Target, a bacterial ParE-like toxin domain-containing protein: MNSQALPQFWRLYRALPKEIRLRVAKSYRIWRDEPHSPGLRFKRVGNRRPVYSVRVTDDYRVLGLLETDTIHWFWVGPHDEYERILRSL

Starting binder, a nanobody of 125 residues: EVQLLESGGGLVQPGGSLRLSCAASGRTSSIYYMGWFRQAPGKGREFVATIYWSSGTTYYGDSVKGRFTISRDNSKNTAYLQMNSLRAEDTAVYYCAAETLNLDLAGLPSAYAYWGQGTQVTVSS

Predicted starting complex, target first:
């Protein structure tokens, strides 16, 4: 499974606290090698759209859109904003 | 729910022009962007163009840049695709699509929640 990060993801990523940015990078390295590693909780969360989530910490999530065989990472942020987005998916 | 209805497809000669319309109805105030995709027989859906509803910003697929122009009329909840300098390889079913989330994923078919039924465009001598 391939991936790429979109410009909007990088804007959000750069706005994160430094500690969280490091954990996002660690989560990506784990996902790249073992996307179904249990700690990631990589799963589909979108009904109308094939959106997937990854757990970075209890308080931070990443979202990606599956297109063909590639995940397009488009969002990273706090869990309360994640919950708001999920209600629209 | 948003419903989309395409019109304006048909048969046209190479080098000709055609204008497609996509009328949106239902919860149209929730639309962030509308776009066009096309599908030739045996192929996946290819991105053609998109327009952001509020700002009017446009994006185009590489194969149609300079030949196609997307526009909109917000008062009619309608997007238009002006297709000029048509070629045989533009032959496809053209689908209108709409997205109600600001995901900035306008080039990816999987990002769009609502789709029209399609209109056939055939470019042939």
């Amino acid at each position: 499974m391939n991936s790429q990060a979109l410009p909007q993801f990088w804007r959000l990523y750069r706005a994160l606290p430094k500690e969280i940015r490091l954990r996002v990078a660690k989560s990506y390295r784990i996902w790249r090698d073992e996307p179904h590693s249990p700690g990631l909780r990589f799963k589909r969360v979108g009904n109308r759209r094939p959106v997937y989530s990854v757990r970075v910490t209890d308080d931070y999530r990443v979202l990606g859109l599956l297109e063909t065989d590639t995940i397009h990472w488009f969002w990273v942020g706090p869990h309360d904003e994640y919950e708001r987005i999920l209600r629209s998916l | 729910e948003v419903q989309l209805l395409e019109s304006g497809g048909g048969l046209v000669q190479p080098g000709g022009s055609l204008r497609l319309s996509c009328a949106a109805s239902g919860r149209t105030s929730s639309i962030y962007y509308m776009g066009w995709f096309r599908q030739a027989p045996g192929k996946g859906r290819e991105f053609v163009a998109t327009i952001y509803w509020s700002s009017g910003t446009t994006y185009y697929g590489d194969s149609v840049k300079g030949r196609f122009t997307i526009s909109r009329d917000n008062s009619k909840n309608t997007a238009y695709l002006q297709m000029n300098s048509l070629r045989a390889e533009d032959t496809a079913v053209y689908y209108c699509a709409a997205e109600t989330l600001n995901l900035d994923l306008a080039g990816l078919p999987s990002a769009y929640a609502y789709w029209g039924q399609g209109t056939q465009v055939t470019v042939s001598s």

The site spans target strand residues L65, L66, E67, H72 and F74, the loop from R48 to P50, and L6, Q8, S88 and L89 near the chain ends. It offers a hydrophobic patch flanked by charged side chains. The binder meets it with CDR3, apart from a salt bridge between framework E1 and target R48. Numbering is sequential along each chain, not by an antibody scheme, so positions 99 to 114 always belong to the binder's CDR3. All structures and binding effects described here are computed, not measured. Each trial modifies the incumbent, the best design so far, and is compared with it.

Trial 1 combines T100W, L105P and Y114H. T100 grazes target R49, L105 rests against target L6, L65 and F74, and Y114 lies on target R48. All told, the variant is predicted to bind much more weakly. It has no reliable placement on the target. Proline may distort the loop and shrink its hydrophobic contact, but the mutations cannot be judged separately.

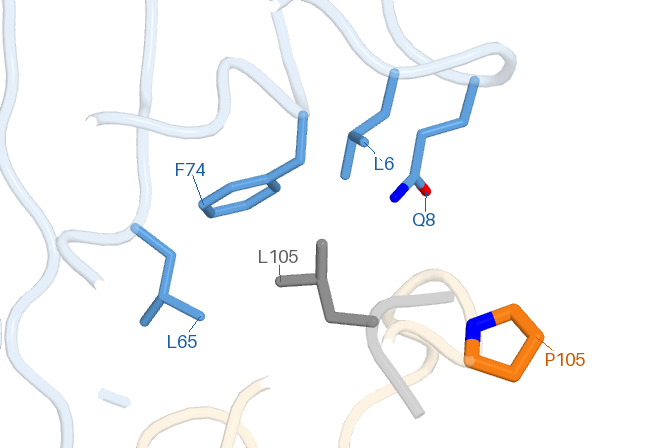
L105P laid onto the incumbent's pose, with the old side chain gray, the new one orange, and target L6, Q8, L65 and F74 blue. These views use one predicted model apiece and draw its polar contacts as dashes; a bond that most other predictions lack is treated as absent in the text.

Trial 2 makes L105I alone, at the leucine that touches target L6, L65 and F74. In its presence, predicted binding appears diminished, and the binder's position becomes uncertain. Isoleucine is equally hydrophobic but branches closer to the backbone, which may fit poorly in the loop as it stands.

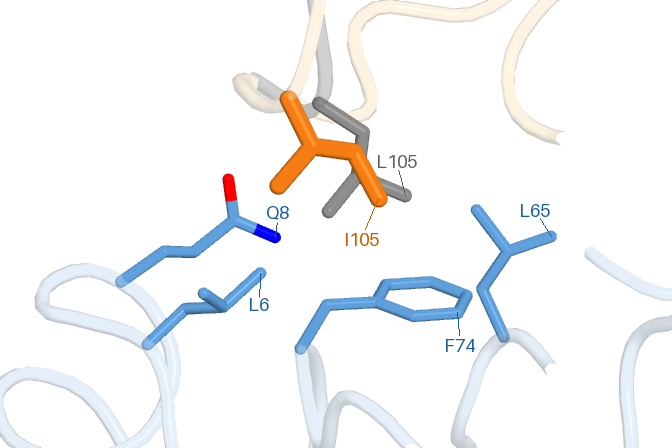
L105I with target L6, Q8, L65 and F74.

Trial 3 introduces L103Q, L105W and S110L. L103 contacts target F74 and makes a backbone hydrogen bond to Q8, while L105 covers the hydrophobic patch. S110 nestles against target P50 and L65 and hydrogen-bonds to E67 and the L66 backbone. The variant probably binds far worse, by prediction. No dependable complex emerges. Loss of the serine hydroxyl is one plausible cause among several.

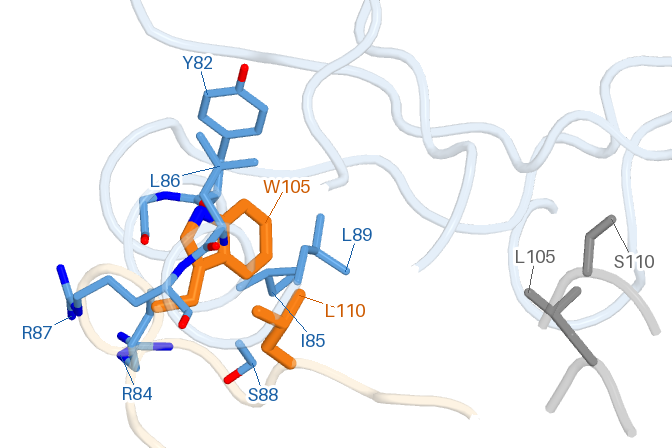
S110L and L105W laid onto the incumbent's pose, with target residues Y82 to L89.

Trial 4 joins L105I with L108F and A113D. L105 sits on the patch, L108 touches target L65 and H72, and A113 touches target R48. After these mutations, the modelled binder likely binds more loosely. Its pose is unresolved, so nothing shows whether the aspartate pairs with the arginine. L105I, already unfavorable alone, could account for the decline.

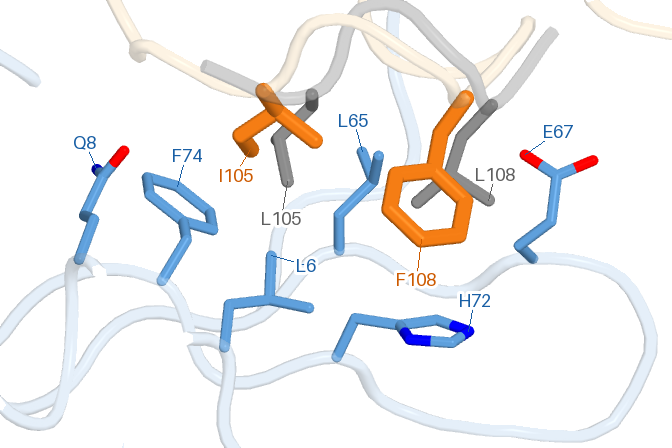
L105I and L108F with target L6, Q8, L65, E67, H72 and F74.

Trial 5 makes D104Q, L105W and Y114W. D104 brushes target Q8 and R11, L105 meets target L6, L65 and F74, and Y114 leans on target R48. All told, the variant is expected to bind more weakly. No trustworthy pose is available to explain this, although either tryptophan may be too bulky.

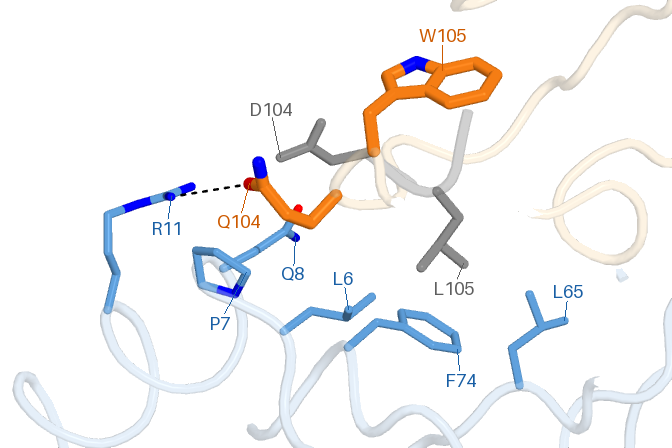
D104Q and L105W with target L6, P7, Q8, R11, L65 and F74.

Trial 6 brings together L108I, A111I and Y114K. L108 contacts target L65 and H72, the A111 backbone hydrogen-bonds to target R49, and Y114 contacts target R48. In the presence of these mutations, computed binding appears sharply diminished. The complex is poorly defined. Lysine could repel R48, and the isoleucines could crowd the loop.

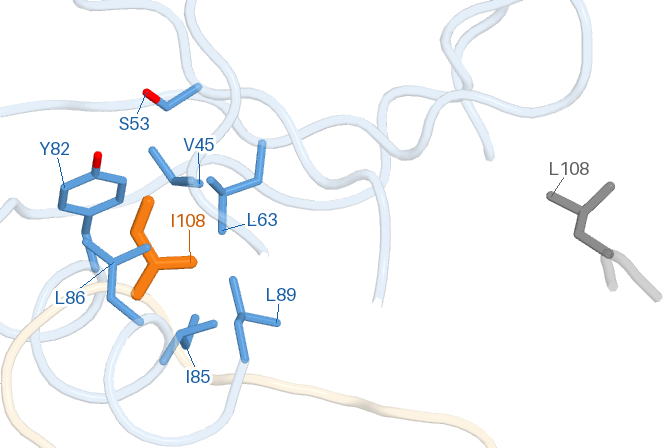
L108I laid onto the incumbent's pose, with target V45, S53, L63, Y82, I85, L86 and L89.

Trial 7 tests L101E, at a leucine lying against target R49, S88 and L89. The L101E variant probably binds worse, according to the prediction. It finds no settled position. A carboxylate might pair with a nearby arginine, but here that apparently fails to repay the loss of nonpolar contact.

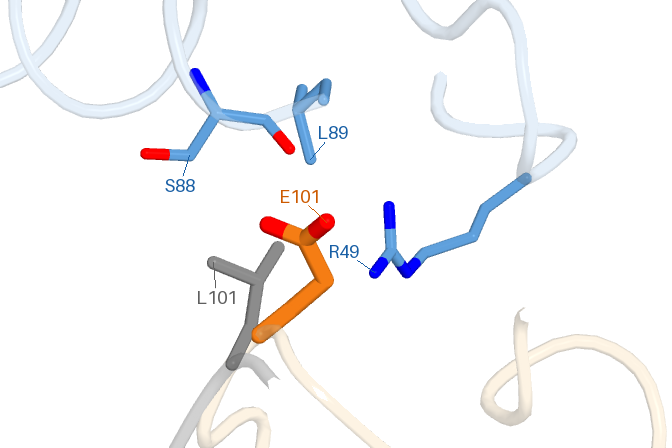
L101E laid onto the incumbent's pose, with target R49, S88 and L89.

Trial 8 tests A113L, at the alanine touching target R48. After A113L, the binder is predicted to bind much more tightly. L113 reaches both R48 and R49 of the target, while binder Y114 trades its packing against R48 for a hydrogen bond. Arginine has a long aliphatic stem, and leucine probably covers these stems better than a methyl group can. This variant becomes the incumbent.

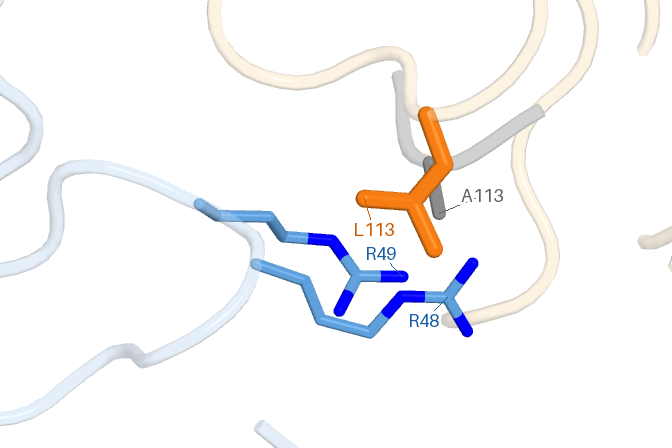
A113L with target R48 and R49.

Trial 9 combines E99W, L108N and P109R. E99 forms a salt bridge with target R49, L108 touches target L65 and H72, and P109 rests on target E67. All told, the variant is computed to bind far more weakly, and it cannot be placed with confidence. Losing a charge pair, a hydrophobic side chain and proline's rigidity could each contribute.

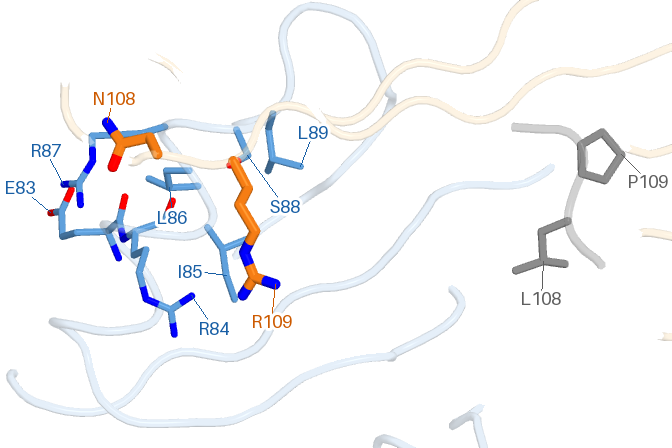
L108N and P109R laid onto the incumbent's pose, with target residues E83 to L89.

Trial 10 makes L101E, now alongside L113. The leucine at 101 still contacts target R49, S88 and L89. In the presence of L101E, modelled binding appears greatly diminished. The glutamate stays against R49 and S88 but loses L89 and forms no salt bridge. It probably pays the cost of partly burying a charge without gaining a partner.

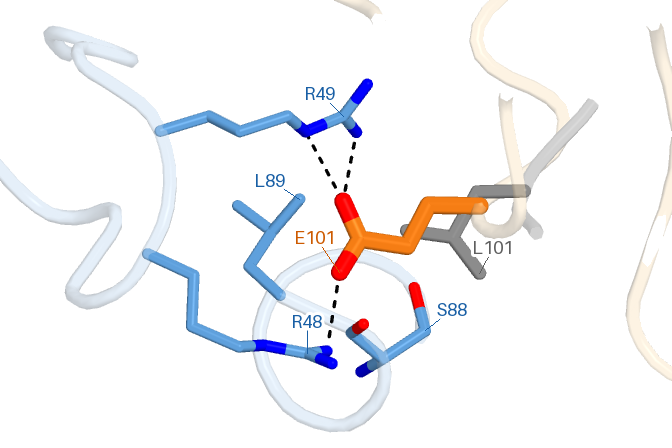
L101E with target R48, R49, S88 and L89.

Trial 11 applies L101E, N102G and L105I together. In the incumbent, L101 touches target R49, S88 and L89, N102 has no consistent contact, and L105 touches target L65 and F74. The variant probably binds better, by prediction, and becomes the incumbent. E101 now forms a salt bridge with target R48 while lying against R49, and I105 reaches target L6 as well as L65 and F74. G102 makes no lasting contact.

The surrounding loop also adjusts. Binder L103 gains target V51, and S110 adds a backbone hydrogen bond to R49 and closer packing with E67. The E99 salt bridge is lost, as are the backbone bonds from L103 to target Q8 and from A111 to R49. Glycine may give the loop freedom to accommodate two mutations that were unfavorable singly. However, N102G is never tested alone, nor L105I alone with L113, so the gain belongs to the combination.

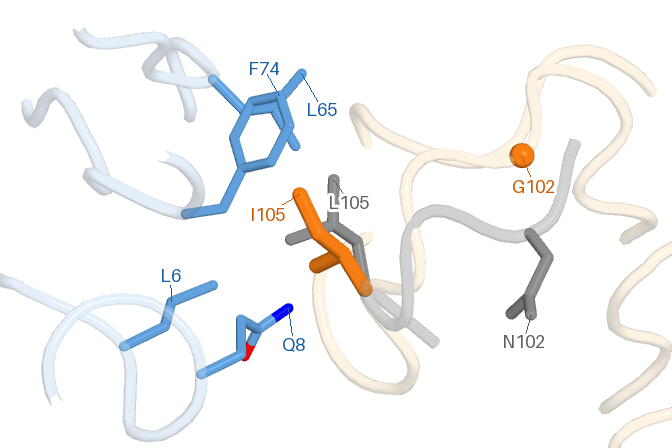
L105I and N102G with target L6, Q8, L65 and F74.

Trial 12 makes E101G, L108Y and Y112G. E101 pairs with target R48 and touches R49, L108 meets target L65 and H72, and the Y112 backbone bonds to R49. After these mutations, the binder is expected to bind much more loosely. No clear pose results. The salt bridge is necessarily removed, and the added glycines may leave the loop too flexible.

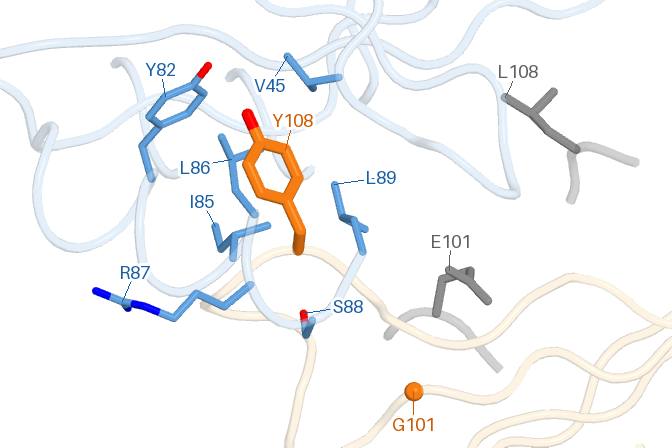
L108Y and E101G laid onto the incumbent's pose, with target V45, Y82 and I85 to L89.

Trial 13 introduces E101L, L108I and P109K. The original residues contact target R48 and R49, L65 and H72, and E67, respectively. All told, the variant is predicted to bind more weakly. L101 touches R49 and L65, I108 shifts from L65 to E67 while keeping H72, and K109 makes a backbone hydrogen bond to E67 but no salt bridge. Binder I105 loses target L65 and F74, and L103 loses V51. New contacts from binder T100, L103 and D104 apparently cannot offset this retreat from the patch and the missing R48 salt bridge.

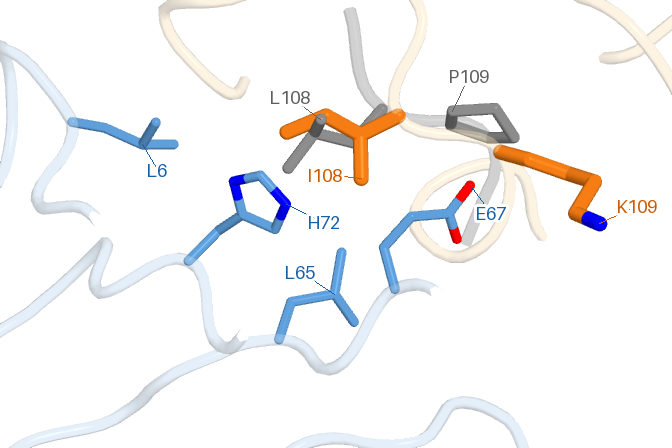
L108I and P109K with target L6, L65, E67 and H72.

Trial 14 tests I105W, where isoleucine lies against target L6, L65 and F74. In the presence of I105W, predicted binding appears much diminished. Tryptophan keeps L65 and F74 and reaches R49 and L89, but leaves L6. Binder T100 and E101 gain polar contacts, whereas L103 loses target V51 and S110 loses its R49 backbone bond and its packing with E67. The large ring probably pushes neighboring residues out of position.

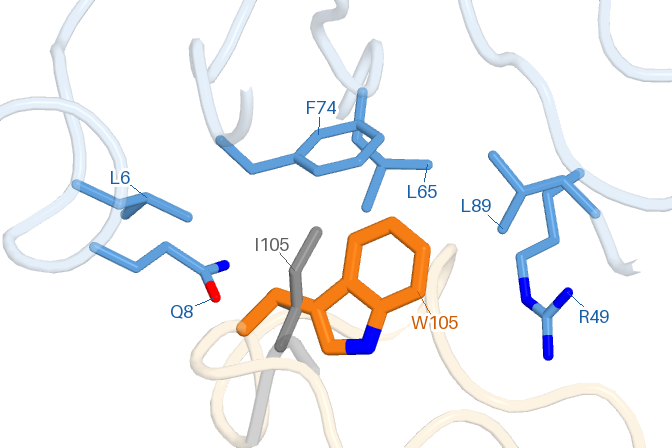
I105W with target L6, Q8, R49, L65, F74 and L89.

Trial 15 tests Y114Q, at a tyrosine that now only skims target R48. The Y114Q variant probably binds far worse, as modelled. Glutamine makes no persistent contact, and binder S110 no longer nestles against target E67. These small changes do not explain so large an effect. The tyrosine may help support the loop's shape.

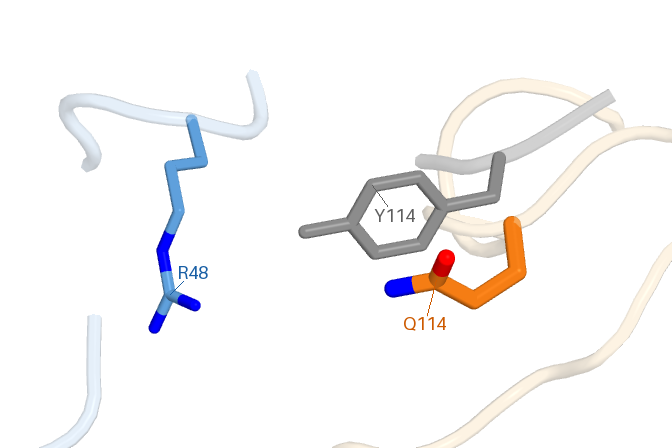
Y114Q with target R48.

Trial 16 combines E101D, L108F and S110R. E101 pairs with target R48, L108 touches target L65 and H72, and S110 hydrogen-bonds to target R49, L66 and E67. After these mutations, the computed binder likely binds far more loosely. Its placement is unreliable. Aspartate may fall short of R48, and arginine may not fit the serine's tight space, despite the nearby negative charge.

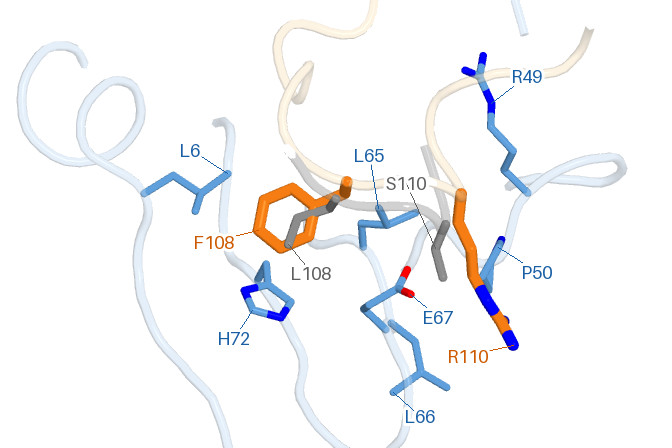
S110R and L108F with target L6, R49, P50, L65, L66, E67 and H72.

Trial 17 makes P109R, Y112D and L113Q. P109 rests on target E67, the Y112 backbone bonds to target R49, and L113 covers R48 and R49. All told, the variant is expected to bind much more weakly, and its pose is indeterminate. Complementary charges are evidently insufficient here, and replacing L113 may surrender the advantage of trial 8.

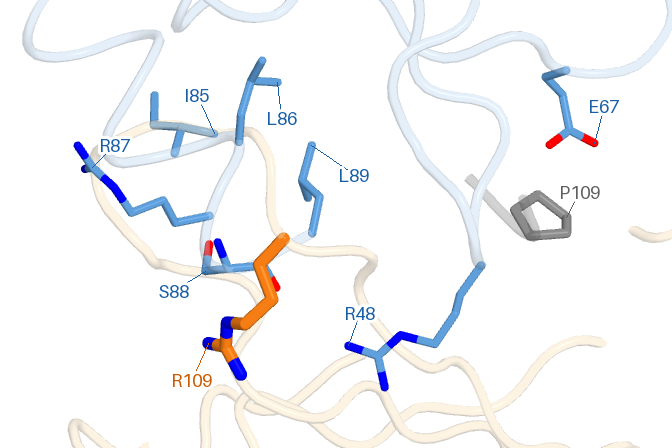
P109R laid onto the incumbent's pose, with target R48, E67 and I85 to L89.

Trial 18 introduces L103Q, D104M and L108F. L103 contacts target V51 and F74, the D104 backbone bonds to target Q8, and L108 contacts target L65 and H72. In their presence, modelled binding appears strongly diminished. No convincing complex forms in the prediction. Glutamine is a poor match for nonpolar partners, though the other mutations may share responsibility.

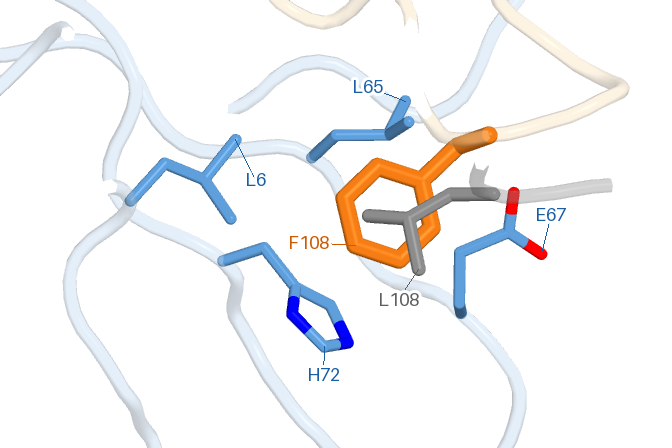
L108F with target L6, L65, E67 and H72.

Trial 19 applies P109S, S110V and A111G. P109 touches target E67, S110 bonds to target R49, L66 and E67, and A111 lightly touches R49 and L65. The variant probably binds far worse, by computation, and lacks a well-defined pose. Valine cannot supply serine's side-chain hydrogen bonds, and the flanking mutations may loosen this segment.

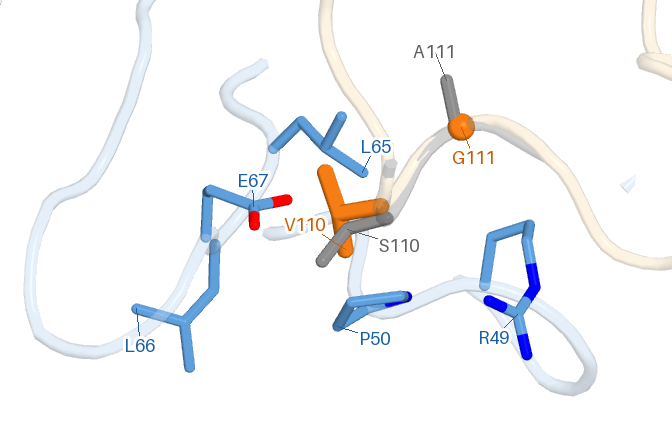
S110V and A111G laid onto the incumbent's pose, with target R49, P50, L65, L66 and E67.

The best design is that of trial 11, carrying L101E, N102G, L105I and A113L. It is predicted to bind far better than the starting nanobody, with moderate confidence in the modelled interface.

Final binder: EVQLLESGGGLVQPGGSLRLSCAASGRTSSIYYMGWFRQAPGKGREFVATIYWSSGTTYYGDSVKGRFTISRDNSKNTAYLQMNSLRAEDTAVYYCAAETEGLDIAGLPSAYLYWGQGTQVTVSS

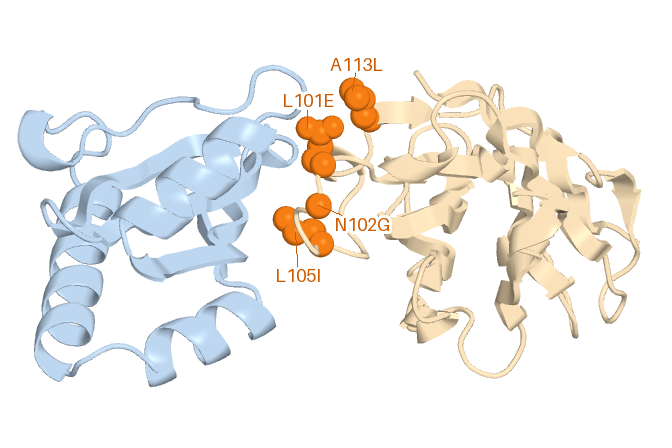
The final complex, with the target pale blue, the binder pale orange, and side chains that differ from the start as orange spheres.

For this target, the predictions favor a CDR3 that lays medium-sized aliphatic side chains, at binder positions 103, 105 and 108, across target L6, V51, L65, H72 and F74. Leucine at 113, against target R48 and R49, is the clearest single gain. Glutamate at 101 pairs with R48, but is favored only in company with G102 and I105. Serine at 110, next to P109, supplies a compact hydrogen-bonding link to target L66 and E67, and tyrosine at 114 is worth keeping despite its slight contact.

The predictions disfavor tryptophan at 105, glutamine at 114, and glutamate at 101 introduced alone. Every variant that replaces L103, L108, P109 or S110 also fares worse, although those positions change only in combinations. Close fit across the whole loop appears to matter more than added bulk or nominally complementary charge.